Substitutions in a minibinder against the APSES domain of StuA

The binder covers a mixed surface on the HTH APSES-type domain of cell pattern formation-associated protein StuA from Emericella nidulans. This surface includes exposed strands near the start of the domain, a short acidic helical segment, a long loop and a patch rich in lysine and arginine. The 77-residue minibinder spans it with three helices and an acidic loop between the second and third. All structures and binding effects described here are computed, and none has been measured.

Target sequence: RVTATLWEDEGSLCYQVEAKGVCVARREDNGMINGTKLLNVAGMTRGRRDGILKSEKVRNVVKIGPMHLKGVWIPFDRALEFANKEKITDLLYPLFVQHISNLLYHP

Starting binder sequence: MSKMERFREFKRSEFRYLLRKLRESGGSPRFLIRSYLTTMKWEYLAMMRGEDDDDDFFDGEESSQERRARERRERQQ

Predicted structure:
């Protein structure tokens, strides 16, 4: 299920999917996805995860704010490539649809 | 400061932001309240799991927040 929250610091909506107890977010304004949390879903060690993220040419580091939004944000296409490689795309699938707002859970 | 005290301070800060957004014209009260509660849920779970962000690989890297502050200063000079 997809939830949406307002990210105070960045002034953007974030969409979230939970997989394996990890909340993975996609920001609406630029489509970036929290790569730190995505690779946590894959079960990577901290060292391997952060080594991979350090090699990303395009990344934004977030150090302040809600815990599930902290980490290294990477472009949509890169996040999808990692999800495919780690075989977790089905767990995170809603994050990768073009019009994610159509999937919002409306209780 | 304990984990619970940090969480309570985080809650107060986010609640103050929620009240500000609710007072702004054009706000969606239902969405704003749900956003706040969802954010509190995730923060509480992170606290209970002992999530930690102190990886030295990124200690020296400018965050997006720091970059925006620097760019604002440069425009004012």
């Amino acid at each position: 299920r997809v939830t949406a929250t307002l990210w105070e610091d960045e002034g953007s909506l974030c969409y979230q999917v939970e997989a394996k107890g990890v909340c993975v977010a996609r920001r609406e304004d630029n489509g970036m996805i929290n790569g730190t949390k995505l690779l946590n879903v894959a079960g990577m060690t901290r060292g391997r995860r952060d080594g991979i993220l350090k090699s990303e040419k395009v990344r934004n580091v977030v150090k302040i704010g809600p815990m599930h939004l902290k980490g290294v944000w990477i472009p949509f296409d890169r996040a999808l490539e990692f999800a495919n490689k780690e075989k977790i795309t089905d767990l995170l699938y809603p994050l990768f649809v073009q019009h994610i707002s159509n999937l919002l859970y409306h209780p | 400061m304990s984990k619970m005290e940090r969480f309570r301070e985080f809650k107060r800060s986010e609640f103050r932001y929620l009240l500000r957004k609710l007072r702004e014209s054009g706000g969606s009260p239902r969405f704003l309240i749900r956003s706040y509660l969802t954010t509190m849920k995730w923060e509480y779970l992170a606290m209970m799991r002992g999530e930690d962000d102190d990886d030295d690989f990124f200690d020296g890297e400018e965050s997006s927040q720091e970059r925006r502050a620097r760019e604002r200063r440069e425009r004012q000079q």

Each variant is compared with the parent sequence, the best design up to that point. Substitutions always refer to the binder.

Under p.Phe31Ile + p.Asp55His, the interface is predicted to become far weaker. In the parent sequence, Phe31 on helix 2 rests against target Ala4 and Leu13, while Asp55 in the loop has no stable partner. The variant cannot be placed reliably on the target, so its contacts are unknown. Isoleucine may cover the nonpolar patch less well than an aromatic ring, but either substitution could be responsible. Neither is kept.

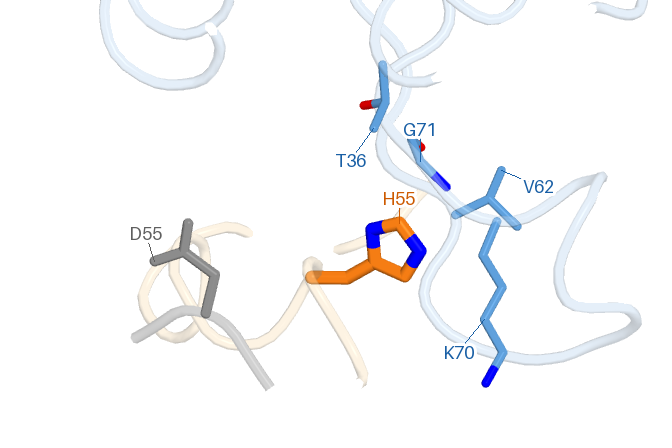
The p.Asp55His site with the old binder laid onto the new pose, showing the old side chain in gray, the new one in orange and target Thr36, Val62, Lys70 and Gly71 in blue. Dashes in these pictures mark polar contacts in a single prediction; only those that persist from model to model count as bonds in the text.

For p.Asp55Trp + p.Glu61Ser, the predicted binding outlook is probably negative. Trp55 gains contact with target Val61, Lys63, Gly71 and Val72. Further along the binder loop, Ser61 gives up the glutamate's salt bridge to target Arg59, its packing against Val61 and its backbone hydrogen bond to Lys63. The binder also shifts on the target. These losses may outweigh the new packing, and the parent sequence stands.

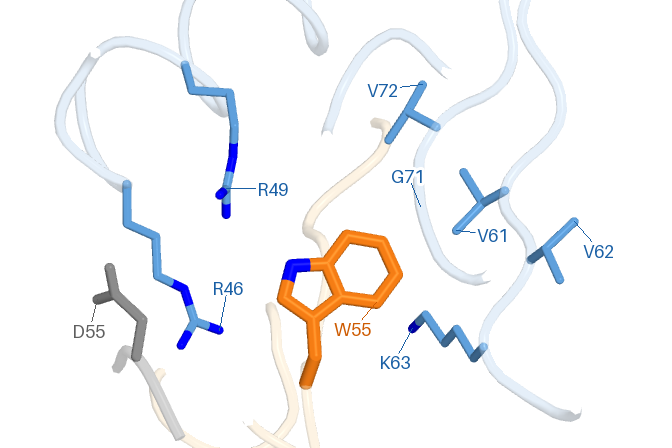
The p.Asp55Trp site, with the old binder overlaid on the new pose, near target Arg46, Arg49, Val61, Lys63, Gly71 and Val72.

Evaluated for binding, p.Ser35Asn + p.Ser64Phe is predicted to hurt it severely. Ser35 on helix 2 lies against target Thr5 and hydrogen bonds to the Leu6 backbone, while Ser64 on helix 3 pairs backbone to backbone with target Val61. No dependable arrangement emerges for the variant. Such close approaches may leave little room for larger side chains, although the two effects cannot be separated. Both serines stay.

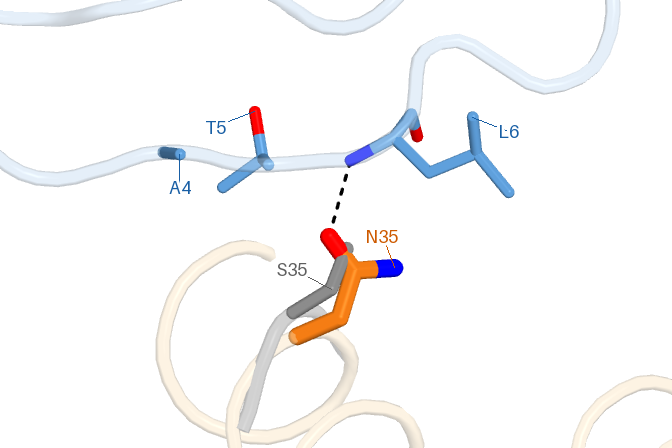
The p.Ser35Asn substitution beside target Ala4, Thr5 and Leu6.

The binder with p.Asp54Gln is expected to bind about as avidly as the parent sequence. This loop position trades a salt bridge with target Arg46 for a hydrogen bond to target Arg49, and binder Glu51 loses its salt bridge to target Lys37. A neutral polar group appears acceptable beside the basic patch, perhaps because the loop can rearrange. Asp54 is retained.

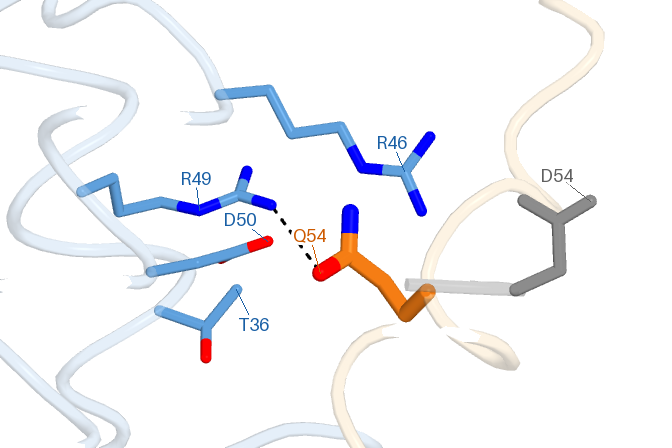
The p.Asp54Gln substitution among target Thr36, Arg46, Arg49 and Asp50.

After p.Tyr17Arg, the predicted affinity for the target is higher. Tyr17 on helix 1 lies against target Leu6 and Glu8, whereas arginine forms salt bridges with Glu8 and Asp9. A close approach of like charges between binder Glu14 and target Glu8 also disappears. Matching the acidic segment with a positive side chain is the likely benefit, and this variant becomes the parent sequence.

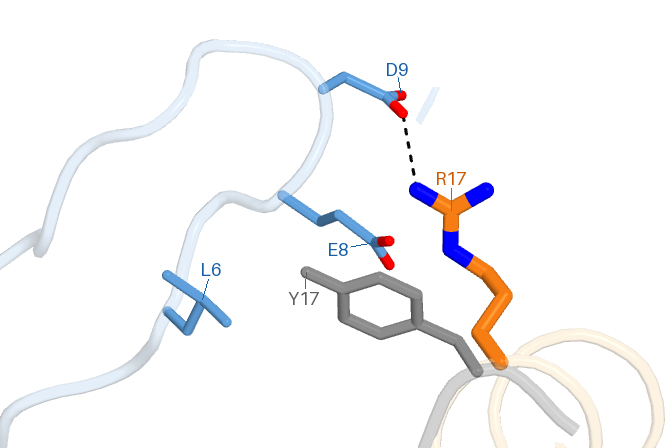
The p.Tyr17Arg substitution with target Leu6, Glu8 and Asp9.

The binder carrying p.Glu51Ser underperforms the parent sequence in modelled binding. Glu51 in the loop pairs with target Lys37 and lies against Met67, while the short, neutral serine only grazes Met67. Binder Thr38 and Trp42 also lose contact with target Thr3. Because the Lys37 bridge disappears without evident cost under p.Asp54Gln, the lost packing may matter as well as the charge. The substitution is dropped.

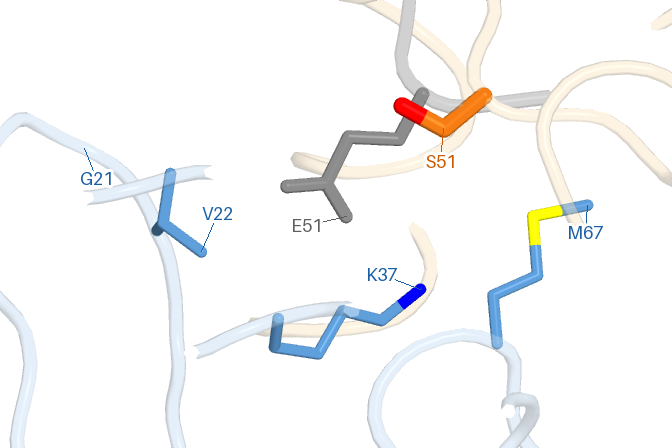
The p.Glu51Ser substitution near target Gly21, Val22, Lys37 and Met67.

Under p.Arg17Lys, the interface is predicted to become neither appreciably stronger nor weaker. Lysine keeps the salt bridge from helix 1 to target Asp9 and still touches Glu8. Together with the tyrosine comparison, this suggests that positive charge matters more here than the particular shape of arginine. Arg17 remains.

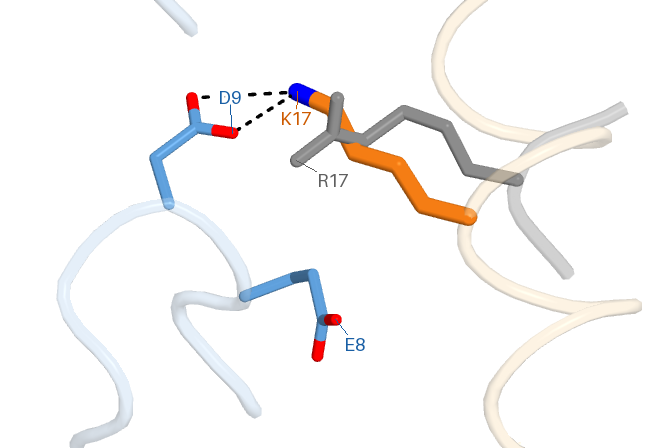
The p.Arg17Lys substitution facing target Glu8 and Asp9.

The computed binding outlook for p.Leu32Trp + p.Phe57Tyr is negative. Position 32 on helix 2 only brushes target Leu6 with either side chain. In the loop, Tyr57 keeps the phenylalanine's contacts with target Thr36 and Gly71 but exchanges Val61 for Lys70. Elsewhere, binder Arg17 loses its salt bridge to target Glu8. The added bulk or the new hydroxyl may disturb the fit, but the contacts do not single out a cause. The pair is set aside.

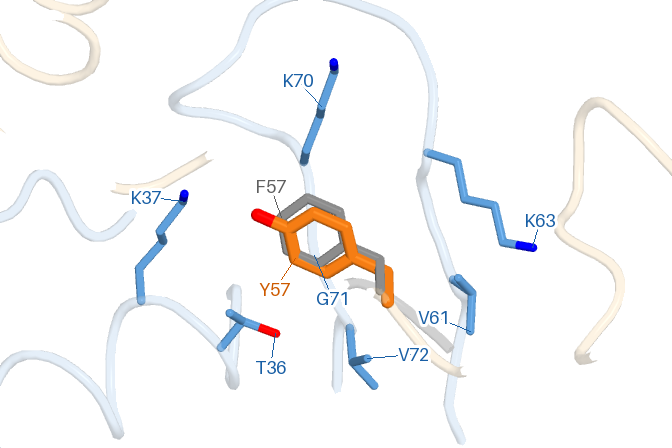
The p.Phe57Tyr substitution among target Thr36, Val61, Lys70, Gly71 and neighboring residues.

When binding is computed for p.Gln65Met, the substitution neither clearly helps nor hurts. Gln65 on helix 3 hydrogen bonds to the backbone of target Lys63 and Ile64. Methionine lacks the amide for these bonds and settles against target Asp9 instead. The bonds therefore seem dispensable or offset by the new packing, and the parent sequence keeps Gln65.

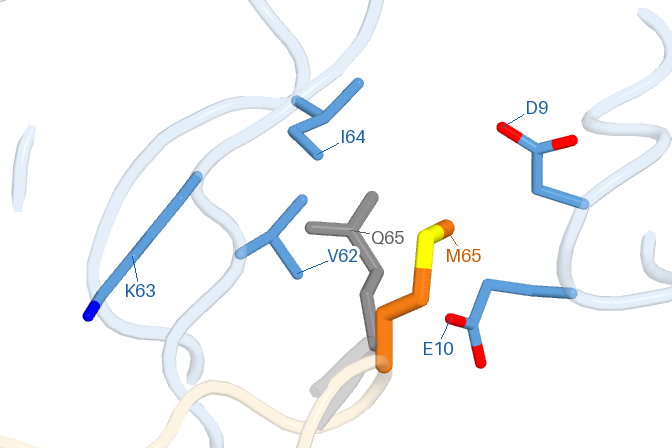
The p.Gln65Met substitution with target Asp9, Glu10, Val62, Lys63 and Ile64.

The binder with p.Lys21Arg + p.Glu43His is expected to bind more avidly than the parent sequence. On helix 1, Arg21 preserves the lysine's packing against target Leu6 and Glu8 and adds a salt bridge to Glu8. On helix 2, His43 keeps the glutamate's hydrogen bond to the target Met67 backbone, adds packing against Pro66 and Met67, and bonds through its own backbone to His68. Both the longer reach of arginine and the flat histidine ring could contribute, and neither is tested alone. Both are carried forward.

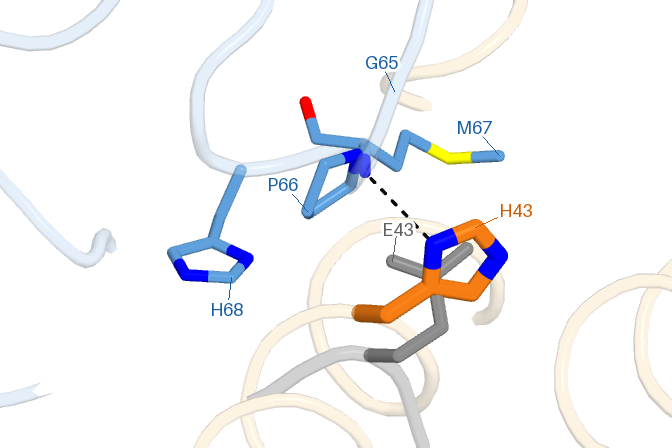
The p.Glu43His substitution beside target Gly65, Pro66, Met67 and His68.

After p.Arg75Lys, the modelled affinity is about the same. This helix 3 position makes no persistent contact with the target in either form and keeps its charge, which is consistent with the lack of effect. Arg75 stays.

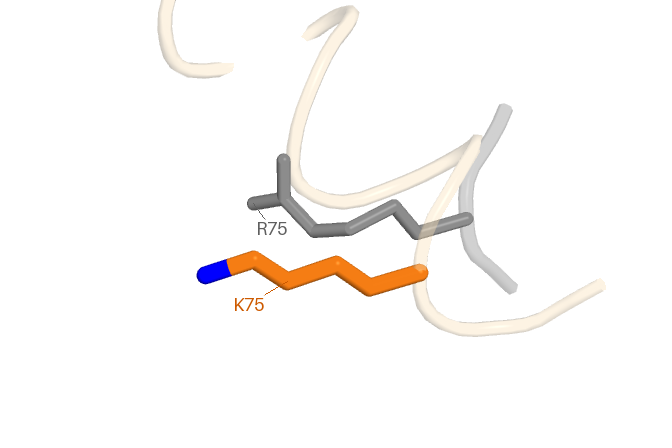
The p.Arg75Lys substitution, with no target residue close enough to be drawn.

The binder carrying p.Arg34Lys roughly matches the parent sequence in predicted binding. Arg34 on helix 2 only skims target Pro107, and lysine makes similarly faint contact with His106 and Pro107. Either basic residue seems to suit this edge of the interface, and the parent sequence is unchanged.

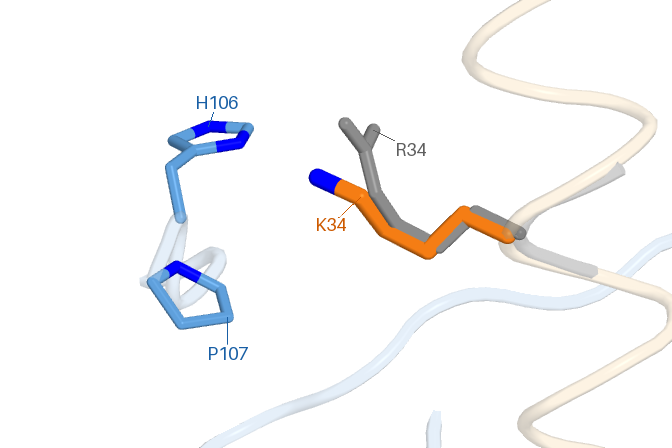
The p.Arg34Lys substitution near target His106 and Pro107.

Under p.Thr38Ile, the interface is predicted to become slightly stronger. Both side chains reach from helix 2 to target Thr3 and Thr5, so no new partner explains the gain. Isoleucine keeps the branched shape of threonine but offers more nonpolar surface, which may fit the methyl groups of the target threonines a little better. Ile38 joins the parent sequence.

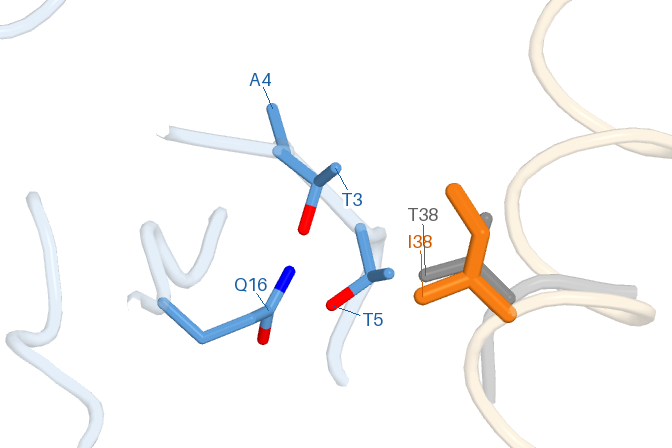
The p.Thr38Ile substitution with target Thr3, Ala4, Thr5 and Gln16.

For p.Asp56Arg + p.Glu66Gln, the predicted binding outlook is about neutral. Asp56 in the loop has only marginal contact with target Arg46, and arginine finds no lasting partner. On helix 3, Gln66 reduces a salt bridge with target Lys63 to a light touch, while binder Asp55 gains contact with that lysine. The bridge appears nonessential in this combination, and neither substitution is adopted.

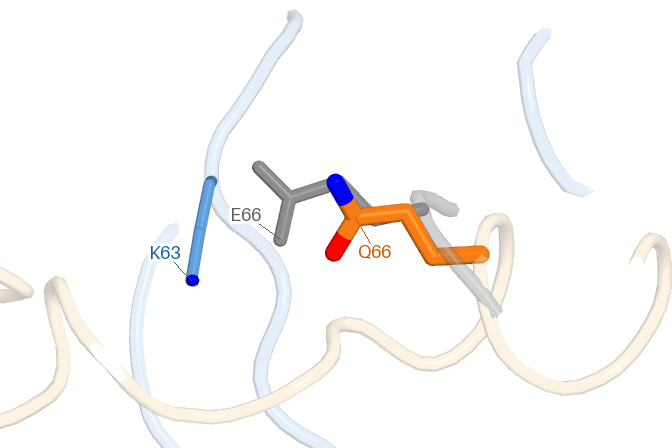
The p.Glu66Gln substitution beside target Lys63.

The best design overall carries p.Tyr17Arg + p.Lys21Arg + p.Thr38Ile + p.Glu43His. It is predicted to bind far better than the starting design, and its interface is modelled with confidence.

Final binder sequence: MSKMERFREFKRSEFRRLLRRLRESGGSPRFLIRSYLITMKWHYLAMMRGEDDDDDFFDGEESSQERRARERRERQQ

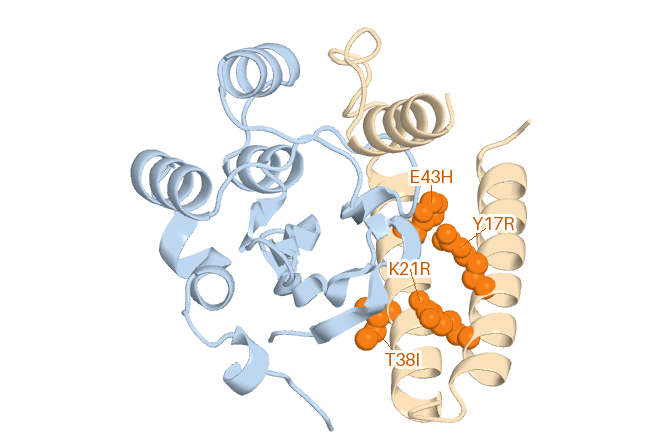
The whole final complex, with the target in pale blue, the binder in pale orange and the side chains that differ from the start as orange spheres.

The predictions favor positive charge on binder helix 1 opposite target Glu8 and Asp9. Arginine and lysine serve about equally at position 17, while arginine at 21 is supported only together with histidine at 43, whose ring meets target Pro66 and Met67. Along helix 2, the favored design places aromatic Phe31, small polar Ser35 and nonpolar Ile38 against the target strands, with only a slight preference for isoleucine over threonine. Binder Trp42 and Phe58 also pack broadly against the target, although neither is varied.

In the binder loop, the predictions favor glutamate over serine at 51, beside target Lys37, and less certainly at 61, beside target Arg59. Binder positions 34, 54, 65 and 75 tolerate the substitutions tried, as do 56 and 66 together. The pairs most clearly to avoid are p.Phe31Ile + p.Asp55His and p.Ser35Asn + p.Ser64Phe, followed by p.Leu32Trp + p.Phe57Tyr. Overall, the modelled target appears to reward complementary charge at its acidic segment and close packing along binder helix 2, with small side chains retained where the binder meets the target backbone at positions 35 and 64.